Editing a minibinder against barstar

The starting design is a helical minibinder of 66 residues that sits against a loop and a neighbouring helix of barstar, the inhibitor of the ribonuclease barnase, here from Roseobacteraceae. All structures and outcomes below come from computation, not from experiment.

Target: MKSLRIDVSDCKYVDDVYGRLLAILDAPEWHGHNLDALWDSITSDINGLLPPYCIEVVGYKDVPEPVSALLSRIKAVFEEAQKDENIRVQLRFG

Starting design: MSKKTGIALIFIASGFVNDESIKKLIEKGIVTEEQVEEFRKKFKKKRIKLKKYYKEMKELMKEVLK

The two are predicted to dock like this:
């Protein structure tokens, strides 16, 4: 299982978070910055990083509230993918 | 409407294409603003069609975003 780490400590805007996450996923440059697109890409073969993998998020404790809220929603997307689609993708807060 | 245009519009209407990339598609003449607006209003079955066209869309965007 691949284990990857993203540091979000200097993220100020929601687009910063998407940029970091999508880069780690080796997502297409044209990938939309929204949760629906994220769901579709992690449950399909569109990203360069393919399951199984685990992404550890660090540096999340001092981020602005919009970034913190987005991180929680992103975690929920990965949890739903595991449960509903039986896909070995994990995102956890370190 | 060309095959490339139709594929791009489906992906745009589904939310899969970021704004900067939509601008590039318009600049290159692959889609028009009017087509994008029309497709966003009318598109309802995005999930099923996207899987079929991933490879073609990746090829298109590789060319457009060069």
């Amino acid at each position: 299982m691949k284990s990857l780490r993203i540091d979000v400590s200097d993220c100020k805007y929601v687009d910063d978070v998407y940029g970091r996450l999508l880069a780690i996923l080796d997502a297409p440059e044209w990938h939309g910055h929204n949760l629906d697109a994220l769901w579709d890409s992690i449950t399909s073969d569109i990203n360069g990083l393919l399951p199984p993998y685990c992404i550890e998020v660090v540096g999340y404790k001092d981020v602005p509230e919009p970034v913190s809220a987005l991180l929680s929603r992103i975690k929920a997307v990965f949890e739903e993918a595991q449960k509903d689609e039986n896909i070995r993708v994990q995102l956890r807060f370190g | 409407m060309s095959k490339k245009t139709g594929i791009a519009l489906i992906f745009i209407a589904s939310g899969f294409v970021n704004d900067e990339s939509i601008k590039k598609l318009i600049e290159k003449g692959i889609v028009t603003e009017e087509q994008v607006e029309e497709f966003r209003k009318k598109f309802k079955k995005k999930r099923i069609k996207l899987k079929k066209y991933y490879k073609e869309m990746k090829e298109l965007m590789k060319e457009v975003l060069k």

The binder's loop from Gly15 to Asn18 hydrogen-bonds along the target's loop from Glu29 to Asn34. Binder residues Phe11, Val17, Asn18, Ser21, Met57, Met61 and Leu65 gather around target Trp30, while binder Tyr54 rests on target Ile46. Each step edits the binder, working from the best design so far.

Q: Gly15 hydrogen-bonds through its backbone to target Asn34. Does G15P improve or worsen predicted binding?

A: It worsens it greatly, and the binder can no longer be placed reliably. Proline lacks an amide hydrogen and restricts the backbone, either of which could upset this loop.

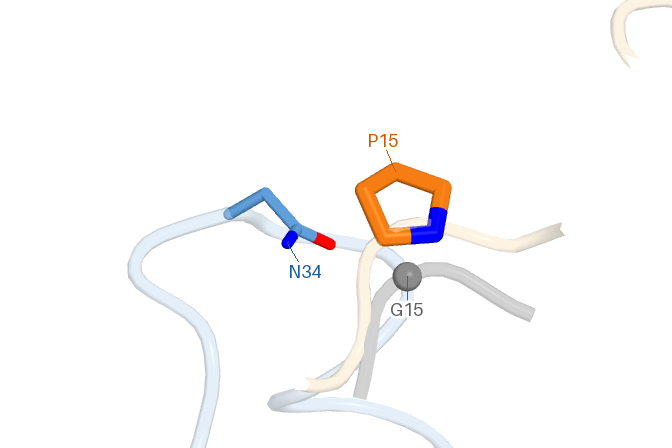
G15P near target Asn34, with the old residue gray, the new one orange and the target's residues blue. In every panel, a dashed line is a polar contact in that particular model; the text follows the consensus of the predictions, so the two can differ.

Q: Phe16 touches target His31, Ala37, Asp40, Ser41 and Ile46, and shares a backbone hydrogen bond with target Gly32. What happens if we go with F16S?

A: Predicted binding improves, and the edit is kept. Ser16 retains only the backbone bond, but binder Arg47 now reaches target Trp39, and binder Lys58 touches target Ile46 and bonds to its backbone. Removing the ring may let the binder settle differently.

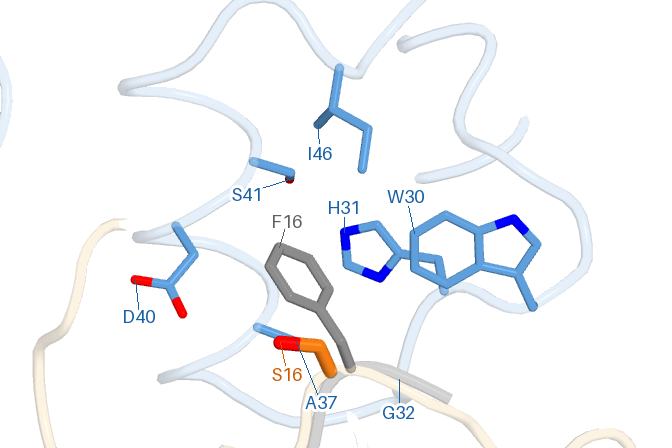
F16S among target His31, Gly32, Ala37, Asp40, Ser41 and Ile46.

Q: Ile10, in the first helix, makes no lasting target contact. Does I10A gain or lose affinity?

A: It gains predicted affinity and is carried forward. Ala10 makes no lasting contact either, and binder Arg47 leaves target Trp39, so the contacts do not explain the gain.

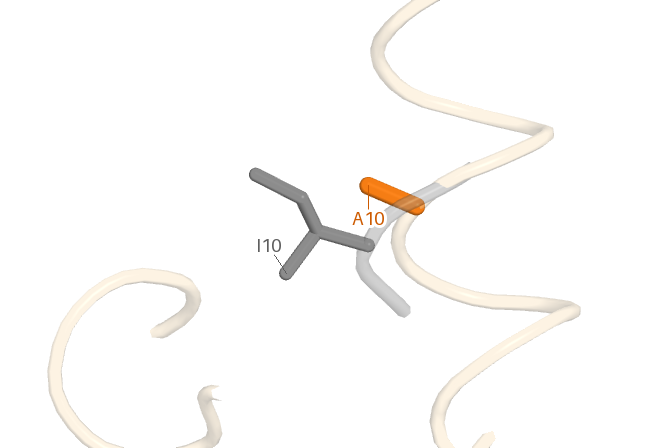
I10A, with no target residue near enough to draw.

Q: Consider S16Q/V17T/K45N. Ser16 bonds to target Gly32, Val17 rests on target Trp30, and Lys45 forms a salt bridge with target Asp36. Does it raise, lower or preserve binding?

A: It lowers predicted binding and is dropped. Gln16 adds contact with target Ala37 and a hydrogen bond to target Asp40, but Thr17 only grazes Trp30, binder Leu65 leaves that ring, and the salt bridge disappears. These losses may outweigh the additions.

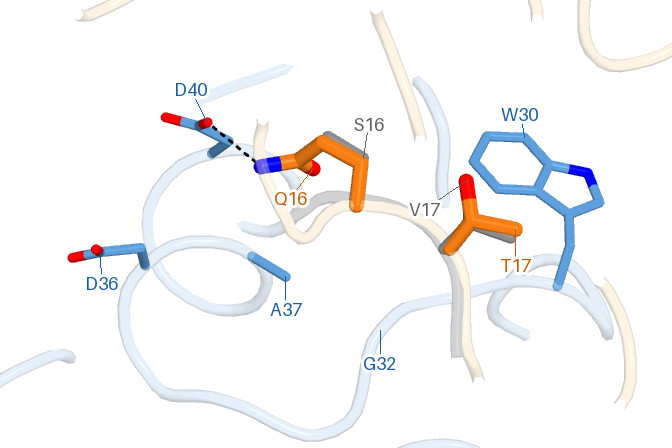
S16Q/V17T beside target Trp30, Gly32, Asp36, Ala37 and Asp40.

Q: Asn18 hydrogen-bonds to the backbone of target Glu29, Trp30 and His31, and lies against Trp30. What is the verdict on N18G?

A: The prediction is strongly detrimental, with no dependable bound arrangement. Glycine has no side chain to make those bonds and probably loosens the loop too.

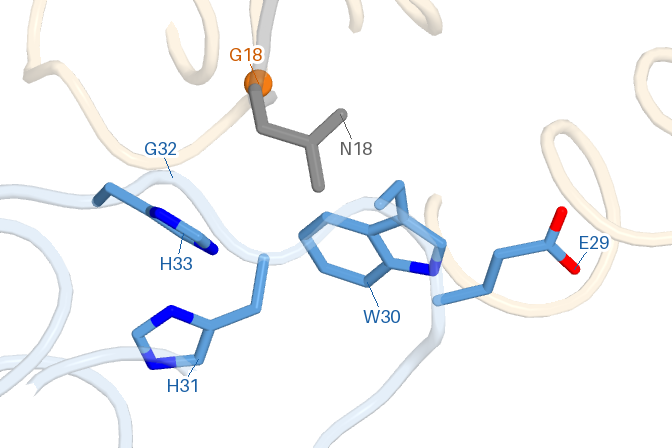
N18G beside the target loop from Glu29 to His33.

Q: Val17, Ser21 and Met61 all touch target Trp30. Does V17S/S21I/M61L compromise binding?

A: Yes, predicted binding suffers severely, and no clear placement emerges. Reshaping several walls of the tryptophan's pocket probably spoils the fit, though no single edit can be blamed.

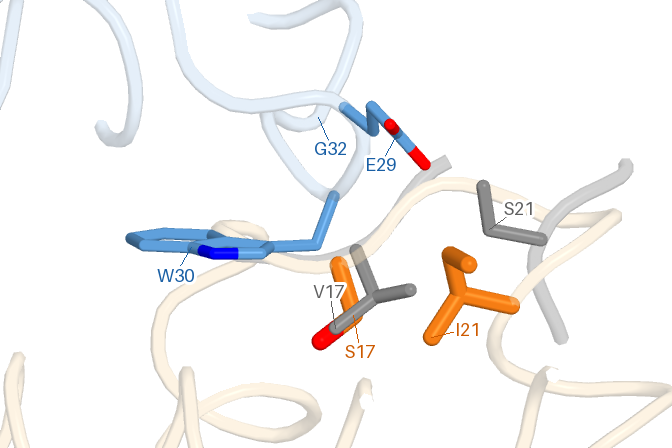
V17S/S21I near target Glu29, Trp30 and Gly32.

Q: Ser16 and Asn18 bond to the target loop's backbone, while Tyr54 lies against target Ser44 and Ile46. Does S16I/N18Y/Y54L improve or worsen predicted binding?

A: It worsens it sharply, leaving the complex uncertain. A tyrosine ring is unlikely to reproduce asparagine's bonds, although the other edits may contribute.

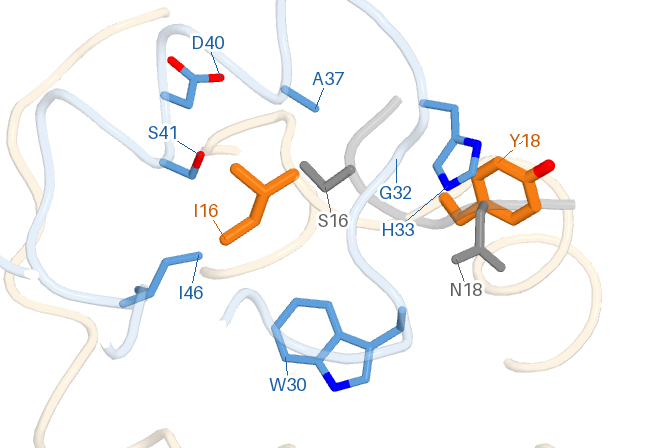
S16I/N18Y with target Trp30, Gly32, His33, Ala37 and Asp40.

Q: Val17 and Met57 touch target Trp30, while Lys42 has no lasting target contact. What happens with V17S/K42L/M57F?

A: Predicted binding gets much weaker, with no trustworthy placement. Every variant that makes Val17 polar has fared worse, hinting that the ring prefers a nonpolar neighbour, but other edits always came along.

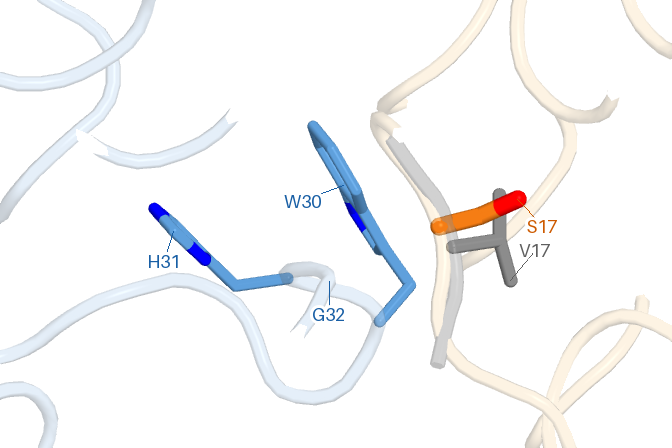
V17S beside target Trp30, His31 and Gly32.

Q: Met61 reaches from the fourth helix to target Trp30. Does M61I gain or lose affinity?

A: It loses a great deal of predicted affinity, and the binder's position becomes unclear. Both residues are hydrophobic, so shape probably matters: flexible methionine can curve around a ring where shorter, branched isoleucine may not.

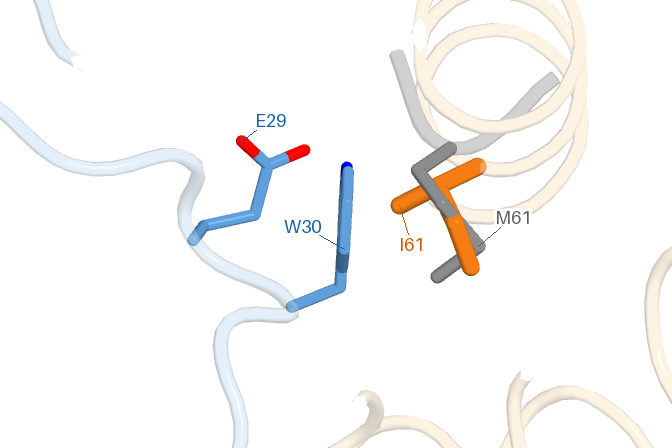
M61I near target Glu29 and Trp30.

Q: Consider F11Y/S21M/K45F. Phe11 and Ser21 touch target Trp30, and Lys45 pairs with target Asp36. Does it raise, lower or preserve binding?

A: It lowers predicted binding greatly. Tyr11 and Met21 still touch Trp30, and new contacts appear at target Asp40, Ser44 and Asp45. However, the salt bridge is lost and binder Leu65 leaves Trp30, as with S16Q/V17T/K45N, so those shared losses may matter.

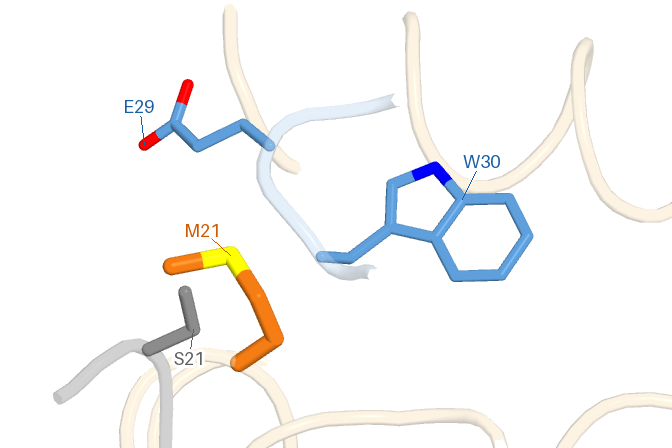
S21M near target Glu29 and Trp30.

Q: Asn18 bonds to the target loop, Lys45 pairs with target Asp36, and Lys51 has no regular target partner. What is the verdict on N18R/K45E/K51R?

A: It is predicted to be very detrimental, and no reliable complex forms. Arginine may be too long for asparagine's place, and Glu45 could repel Asp36.

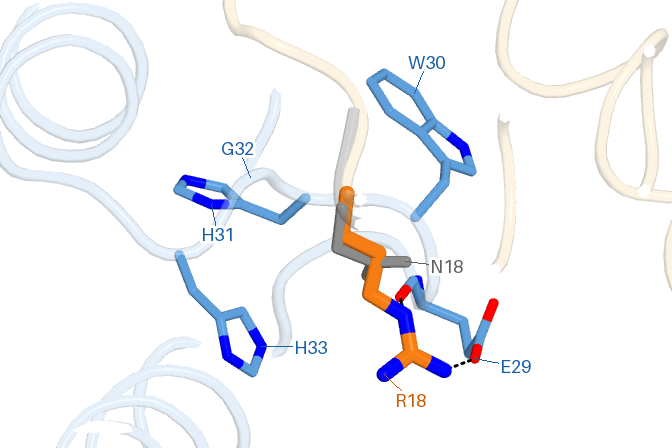
N18R beside target Glu29 through His33.

Q: Asn18 holds the target loop with both its side chain and its backbone. Does N18L compromise binding?

A: Yes, predicted binding falls steeply. Leu18 keeps the backbone bond to target Trp30 and touches target Trp30, Gly32 and His33, but the side-chain hydrogen bonds vanish. Since leucine is similar in size, the amide group seems to be what counts.

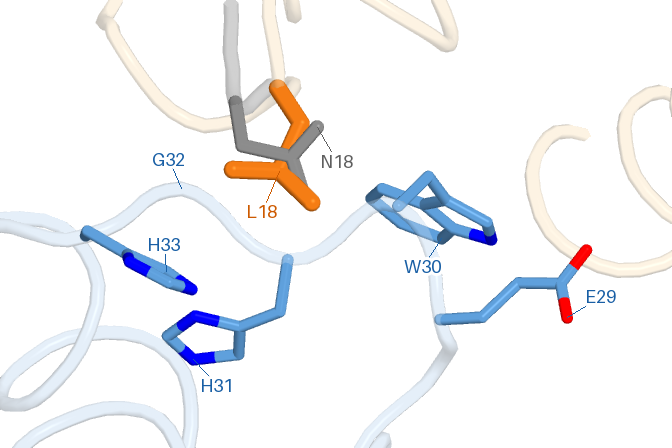
N18L beside target Glu29 through His33.

Q: Arg47 now forms a salt bridge with target Asp40, Tyr54 touches target Ser44 and Ile46, and Met57 touches target Trp30. Does R47K/Y54E/M57S improve or worsen predicted binding?

A: It worsens it greatly, with no convincing placement. Lost hydrophobic surface and a new negative charge near an acidic patch are both plausible causes.

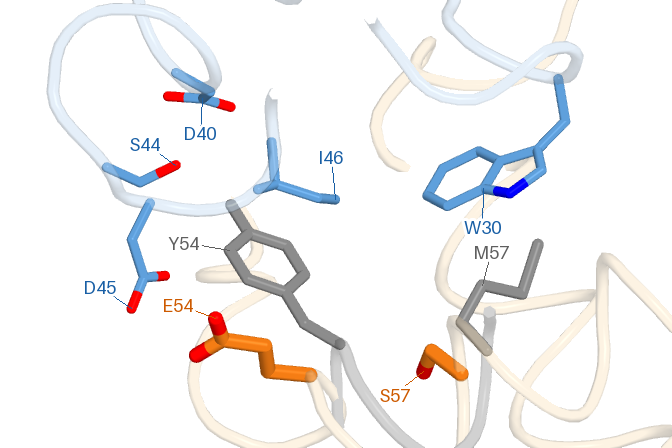
Y54E/M57S laid onto the earlier design's pose, with target Trp30, Asp40, Ser44, Asp45 and Ile46.

Q: Val31 and Lys44 sit in loops and Val36 in the third helix, none in lasting contact with the target. What happens with V31I/V36I/K44S?

A: Predicted binding improves, and all three edits are kept. The new residues also stay off the interface, while binder Lys51 gains contact with target Ser44. The effect may be indirect, through the binder's own packing.

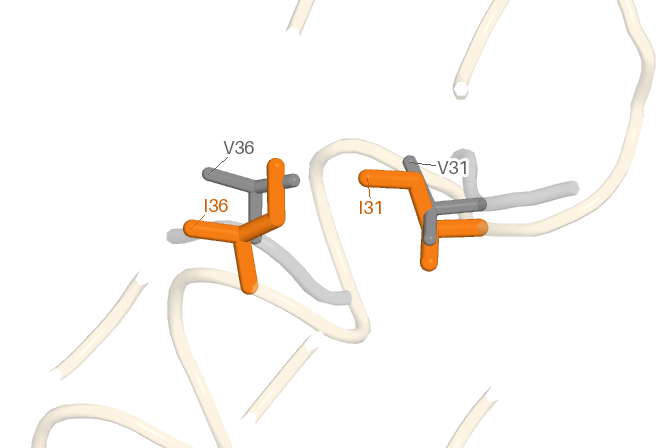
V31I/V36I, with no target residue near enough to draw.

Q: Ser16 bonds to the backbone of target Gly32, while Lys4 and Lys52 have no regular target partners. Does K4L/S16E/K52E gain or lose affinity?

A: It gains predicted affinity and becomes the best design so far. Glu16 keeps the backbone bond and touches target Ala37 and Asp40, while Leu4 and Glu52 stay off the interface. The added packing may offset the like charge of Asp40, but no edit can be credited alone.

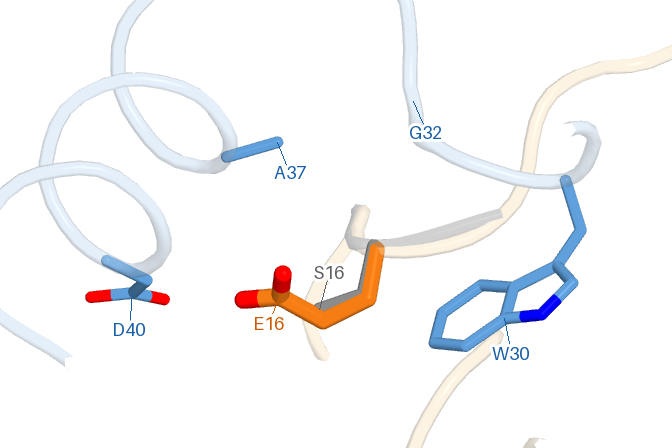
S16E with target Trp30, Gly32, Ala37 and Asp40.

Q: Consider L65F. Leu65, near the binder's end, lies against target Glu29 and Trp30. Does the edit raise, lower or preserve binding?

A: It lowers predicted binding and is dropped. Phe65 holds neither contact, perhaps because its rigid ring does not fit where leucine does.

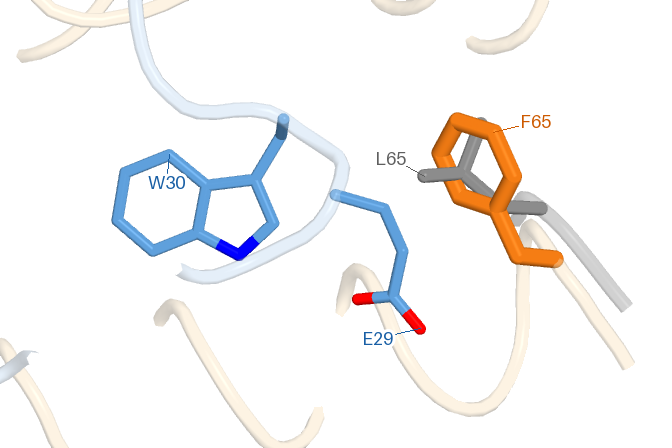
L65F near target Glu29 and Trp30.

The best design overall carries K4L/I10A/F16E/V31I/V36I/K44S/K52E and is predicted to bind far better than the start.

Final design: MSKLTGIALAFIASGEVNDESIKKLIEKGIITEEQIEEFRKKFSKKRIKLKEYYKEMKELMKEVLK

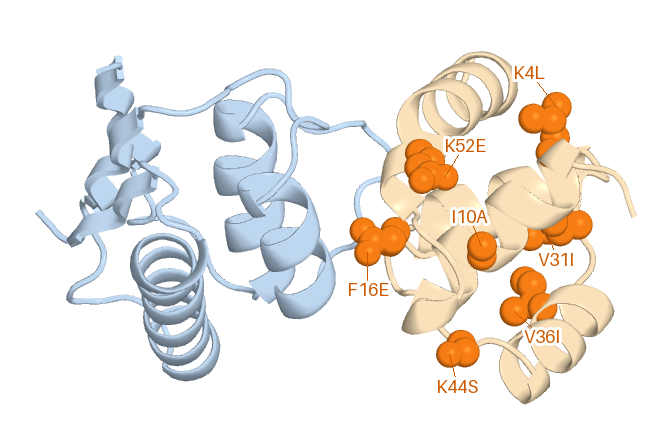
The final complex, with the target pale blue, the binder pale orange and side chains that differ from the start as orange spheres.

The predictions favor a binder that encloses target Trp30 with Phe11, Val17, Met57, Met61 and Leu65, alongside a small Ser21, and that bonds to the surrounding target loop. Single edits argue most directly for glycine at binder position 15, asparagine's amide at 18, flexible methionine at 61 and leucine at 65. Position 16 accepts serine or glutamate while its backbone bonds to target Gly32.

At the edge, the favored design pairs binder Lys45 with a target aspartate, finally Asp40, and sets binder Lys51, Tyr54 and Lys58 against the target's Ser44 and Ile46 patch. The predictions advise against proline at binder position 15, replacing Asn18, isoleucine at 61 and phenylalanine at 16 or 65. Less certainly, because those edits came in groups, they also discourage polar residues at 17 and removing the positive charge at 45.